The target is the phage gp6-like head-tail connector protein.

Target sequence: MAVLTLEETKQYLRVDSSDEDGFISGLIETGERLCADVARMELSELEAHLPMVRIAVLYAAAYLYEHREQADHGELVQTLRSLLFGIRKEVF

Starting minibinder sequence: DNYLSEETLKKIRTLKRHKKTLEKLVKIFKRKAKDGDNELVKEHIKVLEKKIEQMEEYIEELENQ

Structure prediction before any mutation:
């Protein structure tokens, strides 16, 4: 289940080399798990909301790419809450 | 001194906080799109702006109840 492609993410990050492809793919996967956790939804349920979920996962991957040395990502979680706000309400 | 319920006031404050965060993200994405033709980023901006508009409409509804 690929919400984002590696190519899209690299384009956003302005990364031309393939040296970090494995790392960036891992960040996309981490971003997906964070979004599922924040939204309190399964990944399969997020697919019904792709326009916002794509933005949230992209933001998460990019944030972690730039801030991977930090131990506390509280700012990331708060931003994801805003991006995913109300998405669970649409399920019920 | 009648006012909206405490539950409704909390909902309004939460919505305004999230809307402000999304507005900051729109600015970030617009800066990213400024330096070139990035149609994916432009599409993301449209999605965010639509969400912000929906939030504004809901806040207005709550404030008028």

All structures and effects on binding described here are computational predictions, not measurements.

The first mutant carries alanine in place of Lys32, in the binder's first helix, and phenylalanine in place of Leu40, in its second. Lys32 rests against target Tyr12 and hydrogen-bonds to its backbone, while Leu40 touches target Glu8. Predicted affinity is essentially unchanged, and the starting design remains the parent sequence, the best so far and the basis for further replacements. Ala32 loses the bond to Tyr12, whereas Phe40 adds contact with target Gln11 and Tyr12, and binder Asn38 gains a hydrogen bond to Gln11. These effects may offset one another.

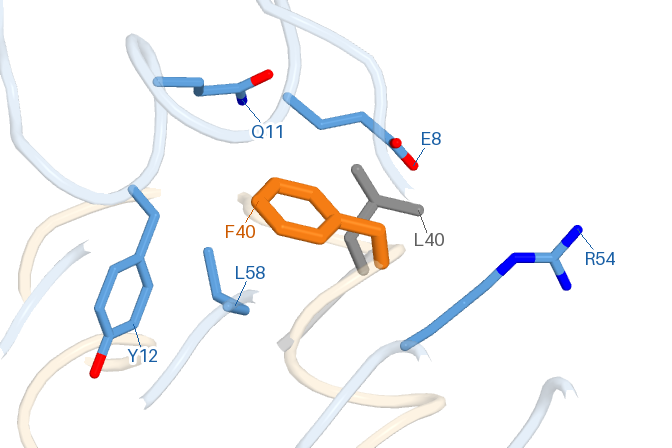
Phenylalanine in place of Leu40 near target Glu8, Gln11 and Tyr12, with the old side chain gray, the new one orange and target residues blue. Throughout, dashed lines are the polar contacts of just the one model drawn; some don't hold up in repeat predictions, and the text doesn't count them.

The next mutant has alanine in place of Val41 and phenylalanine in place of His44, both in the second helix. Val41 contacts target Tyr12, and His44 contacts target Ile55. The pair comes out ahead in the prediction and becomes the parent sequence. Phe44 lies across target Arg54, Ile55 and Leu58, while Ala41 only grazes Tyr12. Nearby, binder Asn38 meets Tyr12, binder Leu40 reaches Leu58, and the backbone of binder Gly36 hydrogen-bonds to target Arg14. The phenyl ring plausibly suits this largely nonpolar patch, although this comparison cannot separate the two replacements.

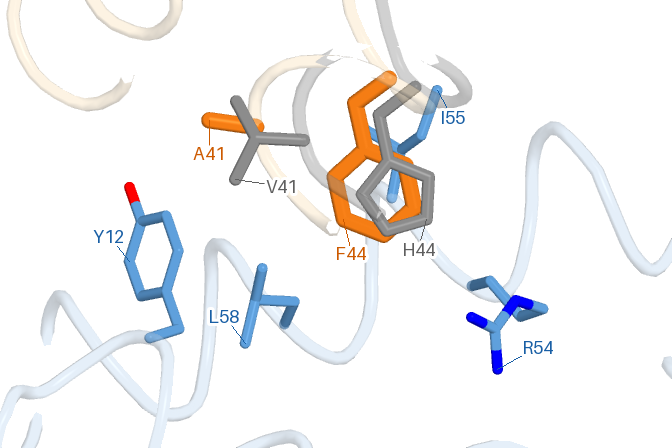
Phenylalanine in place of His44 and alanine in place of Val41, with target Tyr12, Arg54, Ile55 and Leu58.

Glutamine in place of Asn38, in the loop between the helices, is then combined with isoleucine in place of Phe44. Asn38 touches target Tyr12, and Phe44 covers target Arg54, Ile55 and Leu58. Predicted binding is weaker, and neither replacement is kept. Ile44 reaches only Ile55, and Gln38 makes marginal contact with target Gln11 and Tyr12. A compact, branched side chain probably cannot cover the same surface as the ring, though the loop change may also contribute.

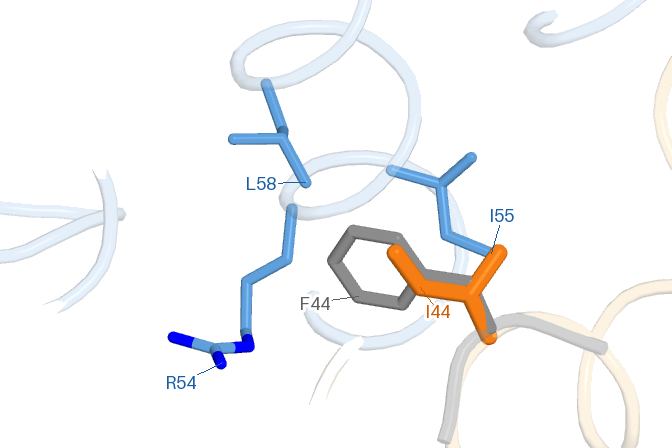
Isoleucine in place of Phe44, beside target Arg54, Ile55 and Leu58.

In the first helix, threonine in place of Lys11 accompanies isoleucine in place of Phe29. Lys11 has no stable contact with the target, whereas Phe29 sits against target Tyr12 and Ile55. Predicted affinity decreases, so the parent sequence stands. Thr11 also stays clear of the target, and Ile29 loses Ile55 and scarcely reaches Tyr12. Lost aromatic packing at position 29 is the likelier cause, but it is not tested alone.

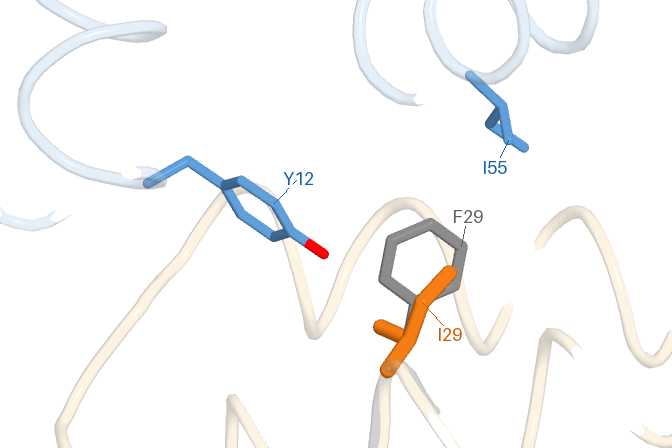
Isoleucine in place of Phe29, with target Tyr12 and Ile55.

Methionine in place of Val47 alters a second-helix residue that lies against target Pro51 and Ile55. This mutant comes out behind in the prediction and is set aside. Met47 keeps the same partners, but binder Leu25, Gly36 and Leu40 lose their respective contacts with target Thr79, Arg14 and Glu8. The longer side chain may shift the binder slightly at a site that valine already fills.

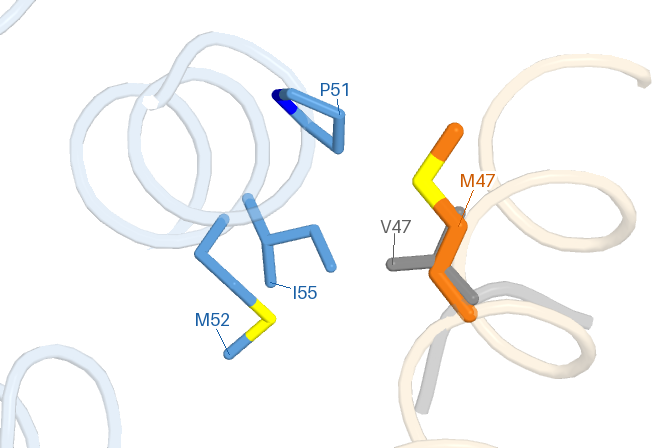
Methionine in place of Val47, near target Pro51, Met52 and Ile55.

Histidine in place of Phe44 returns the starting residue to the site facing target Arg54, Ile55 and Leu58, with binder Ala41 retained. The reversion is predicted to diminish binding, and phenylalanine stays. His44 touches Arg54 and Ile55 but misses Leu58. Because only one residue changes, this mutant shows that Phe44 itself contributes to predicted affinity, probably because its larger, less polar ring covers the patch more completely.

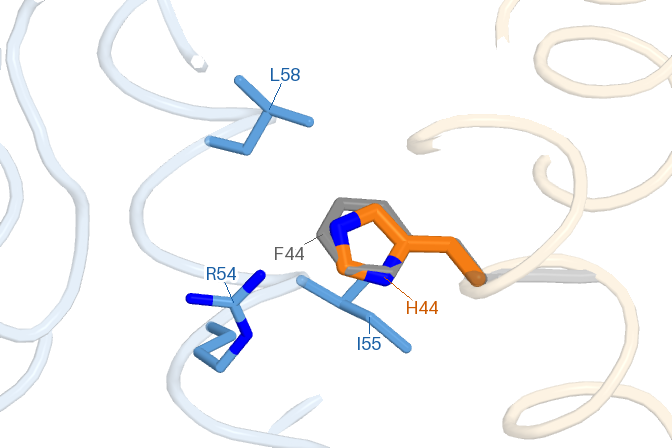
Histidine in place of Phe44, with target Arg54, Ile55 and Leu58.

Two charged residues of the second helix change next, with leucine in place of Glu43 and glutamate in place of Lys51. Glu43 forms a salt bridge with target Arg54, and Lys51 lies along target Met52 and Phe85. Predicted binding is much weaker, and the mutant is dropped. Leu43 has no lasting target contact, and Glu51 retains Met52 but not Phe85. Removing the ion pair and putting a shorter, oppositely charged side chain at position 51 could both be costly, in unknown proportions.

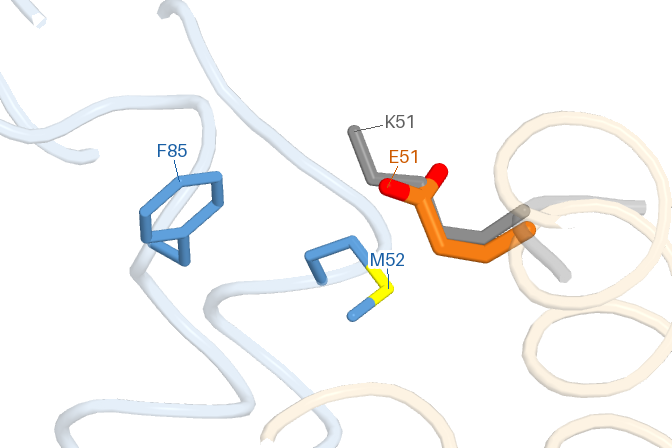
Glutamate in place of Lys51, beside target Met52 and Phe85.

Another mutant pairs alanine in place of Leu40 with glutamine in place of Phe44. In the parent sequence, Leu40 touches target Glu8, Tyr12 and Leu58, one helical turn from where Phe44 meets target Arg54, Ile55 and Leu58. Predicted affinity decreases sharply, and both original residues are retained. Ala40 keeps only Tyr12, Gln44 loses Arg54, and the salt bridge from binder Glu43 to Arg54 disappears. Removing neighboring bulky, nonpolar side chains probably leaves this part of the target poorly covered, even though glutamine still reaches Ile55 and Leu58.

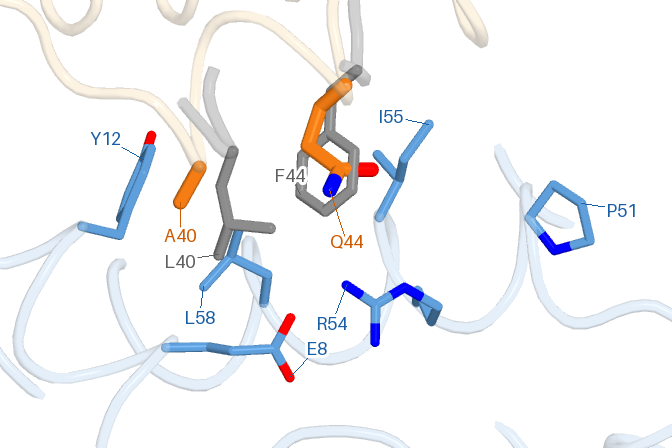
Glutamine in place of Phe44 and alanine in place of Leu40, with target Glu8, Tyr12, Arg54, Ile55 and Leu58.

Arginine in place of Lys11 is tested together with threonine in place of Asn38. Of the old residues, only Asn38 engages the target, at Tyr12. The prediction puts this mutant about level with the parent sequence, which is kept. Thr38 preserves the Tyr12 contact, and Arg11 finds no steady partner. Binder Lys32 gains a hydrogen bond to the Tyr12 backbone as binder Gly36 loses its bond to target Arg14, suggesting that this region tolerates small rearrangements.

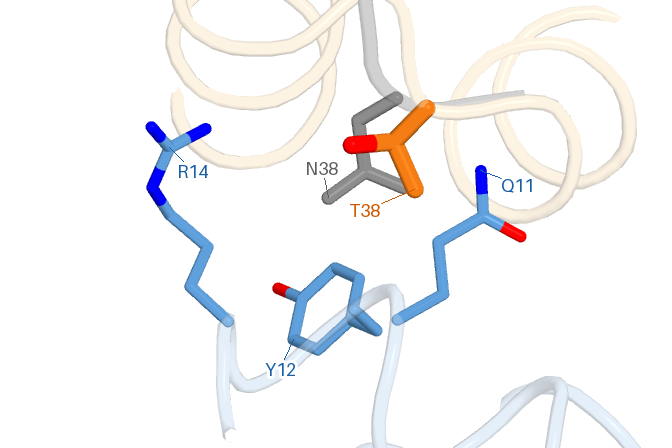
Threonine in place of Asn38, near target Gln11, Tyr12 and Arg14.

Arginine in place of Lys51 changes the second-helix side chain that contacts target Met52 and Phe85. The replacement is predicted to boost binding and joins the parent sequence. Arg51 keeps Met52, hydrogen-bonds to the Phe85 backbone and reaches Phe92 at the end of the target chain. Binder Leu15, Gln54 and Met55 also gain contact with Phe92. Lysine makes the same backbone bond in some earlier models, so the advantage may lie in arginine's long, flat-ended side chain making that bond while helping to enclose Phe92. The bond from binder Gly36 to target Arg14 is lost and therefore appears dispensable.

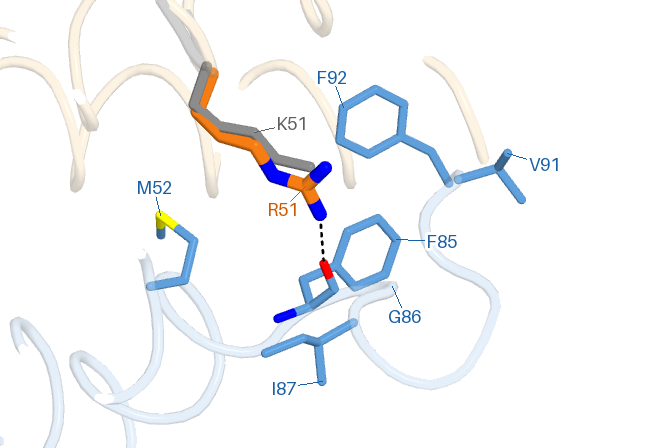
Arginine in place of Lys51, with target Met52, Phe85, Gly86, Ile87, Val91 and Phe92.

Alanine in place of Lys34 shortens a residue late in the first helix that has no consistent target contact. Predicted binding is about the same, and the replacement is not carried forward. Ala34 is likewise out of contact, which suggests that neither length nor charge here matters much to the interface.

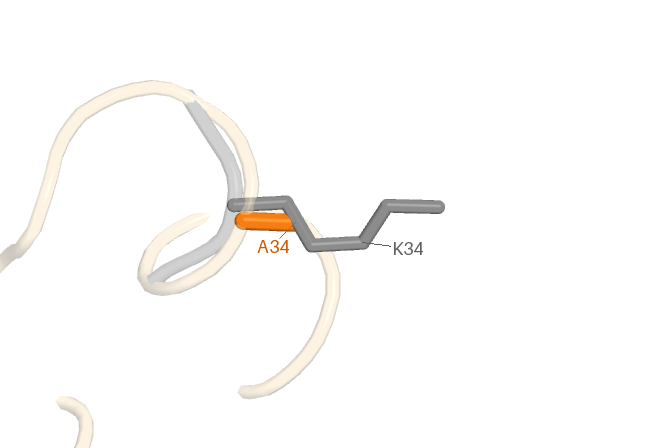
Alanine in place of Lys34, with no target residue near enough to be drawn.

The following mutant has leucine in place of Asp35 and tryptophan in place of Glu43. Asp35, at the end of the first helix, just brushes target Arg14, while Glu43 pairs with target Arg54. The mutant comes out far behind in the prediction and is discarded. Leu35 remains at the fringe of Arg14, and Trp43 gives up the salt bridge without establishing other contacts. Both mutants that replace Glu43 thus suffer large predicted losses. This points to the ion pair, although each carries a second replacement.

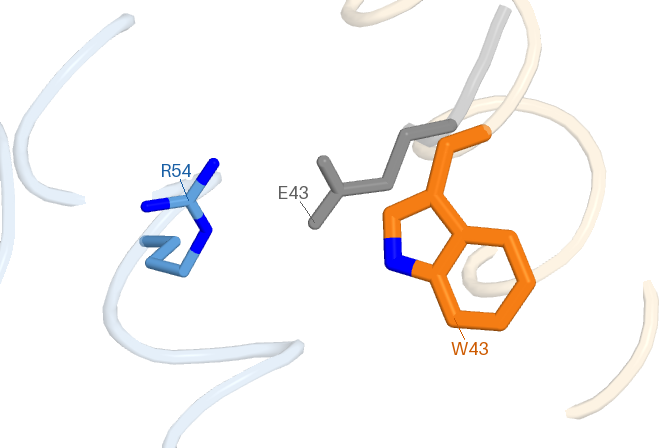
Tryptophan in place of Glu43, shown with target Arg54.

Glutamine in place of Thr14 modifies a first-helix residue that leans on target Phe85. Predicted affinity holds roughly steady, and the parent sequence keeps threonine. Gln14 touches the same ring and gains no new partner, so this contact seems to accept polar side chains of different lengths.

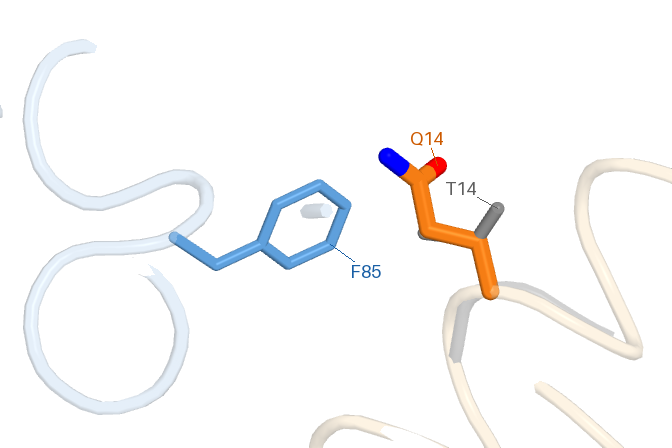
Glutamine in place of Thr14, beside target Phe85.

Proline in place of Asp37 alters a loop residue with no persistent target contact. The mutant comes out about even in the prediction and is not adopted. Pro37 lightly touches target Arg14, binder Gly36 regains its backbone hydrogen bond to Arg14, and binder Asn38 bonds to the backbone of target Tyr12. Proline may restrict the loop's shape, but these added bonds bring no clear predicted benefit, perhaps because exposed polar groups are served about as well by water.

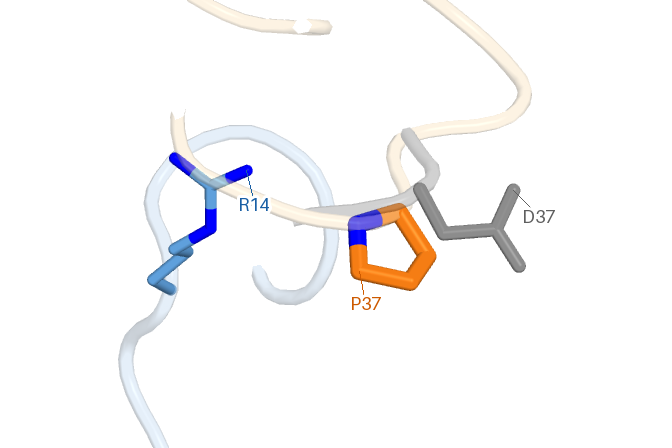
Proline in place of Asp37, near target Arg14.

Methionine in place of Leu22 affects the middle of the first helix, where leucine sits against target Ser82 and Leu83. Predicted binding is weaker, so leucine is retained. Met22 contacts Leu83 but no longer Ser82. Both side chains are hydrophobic, which suggests that the branched shape of leucine fits this surface better than a flexible, unbranched chain.

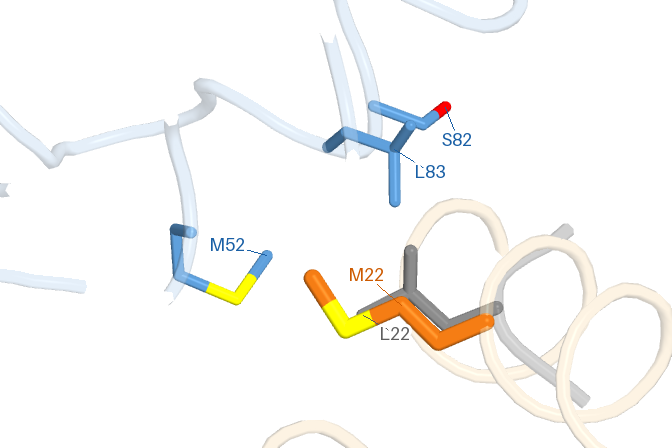
Methionine in place of Leu22, with target Met52, Ser82 and Leu83.

Valine in place of Lys27 changes a first-helix residue that does not steadily engage the target. Predicted affinity shows little change, and the parent sequence stays as it is. Val27 also lacks a target partner, so its added nonpolar surface presumably has nothing at the interface to pack against.

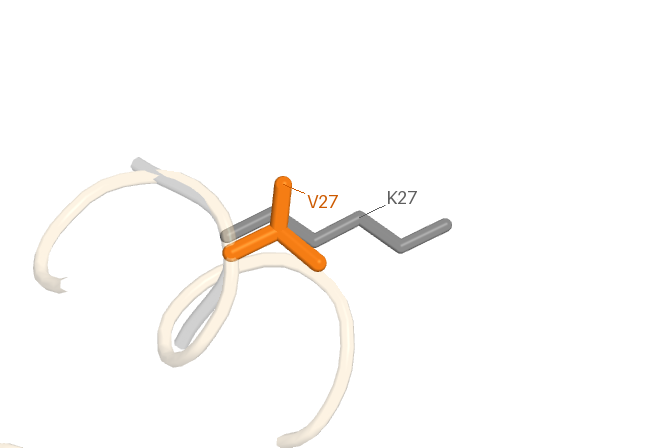
Valine in place of Lys27, with no target residue close enough to be shown.

Aspartate in place of Phe29 and valine in place of Arg51 alter both helices at once. Phe29 contacts target Tyr12 and Ile55, while Arg51 contacts target Met52 and Phe92 and bonds to the backbone of target Phe85. The combination is predicted to diminish binding greatly and is not kept. Asp29 hydrogen-bonds to Tyr12 but loses the ring's packing, and Val51 retains only Met52. Binder Thr14, Leu48 and Gln54 also lose contact with Phe85, Met52 and Phe92, respectively. A charge beside nonpolar Ile55 and the short reach of valine are both plausible causes, and their effects cannot be separated.

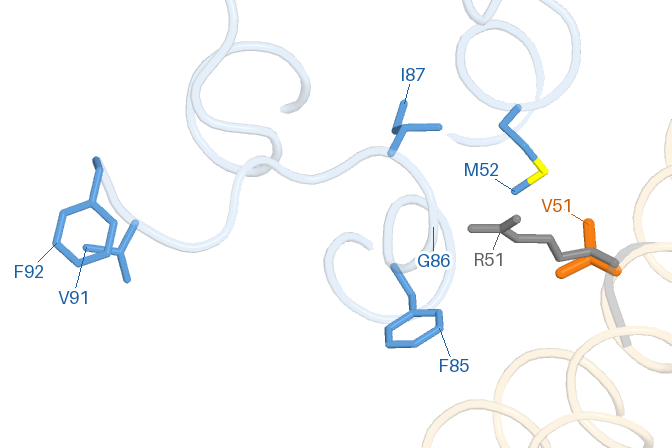
Valine in place of Arg51, with target Met52, Phe85, Gly86, Ile87, Val91 and Phe92.

The best design overall carries alanine in place of Val41, phenylalanine in place of His44 and arginine in place of Lys51. Its predicted binding is stronger than that of the starting design, and its interface is modelled with confidence.

Final minibinder sequence: DNYLSEETLKKIRTLKRHKKTLEKLVKIFKRKAKDGDNELAKEFIKVLEKRIEQMEEYIEELENQ

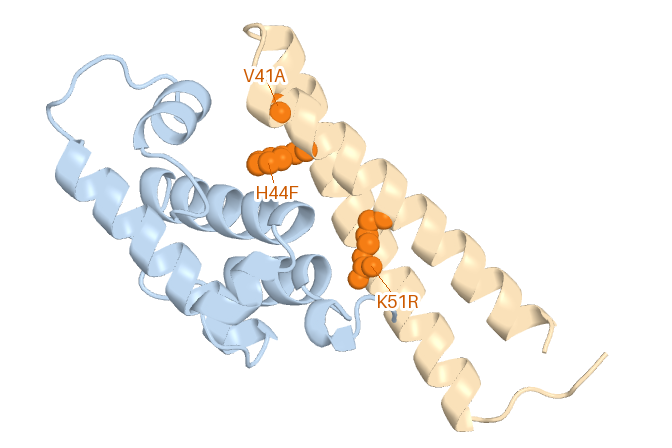
The whole final complex, with the target pale blue, the binder pale orange and the side chains that differ from the start as orange spheres.

For this target, the predictions favor a closely fitted nonpolar face supported by specific charged residues. The clearest preferences are phenylalanine at binder position 44, spanning target Arg54, Ile55 and Leu58, and arginine at position 51, engaging target Met52, Phe92 and the Phe85 backbone. Leucine at position 22, against target Ser82 and Leu83, and valine at position 47, against target Pro51 and Ile55, are each preferred to methionine. Paired replacements suggest, less firmly, an aromatic ring at position 29 for target Tyr12 and Ile55, an acidic residue at position 43 for target Arg54, and a bulky nonpolar residue at position 40. Binder His18, Thr21, Leu25 and Leu48 also line the modelled interface but are untested, and the separate contribution of binder Ala41 is unresolved.

The predictions argue against smaller or more polar residues at positions 29 and 44, short or acidic ones at position 51, and exchanging the salt bridge at position 43 for hydrophobic bulk. Replacements outside the interface and extra hydrogen bonds from the loop offer little. They favor instead side chains that extend coverage of the target around Leu58 and Phe92 while preserving the existing fit.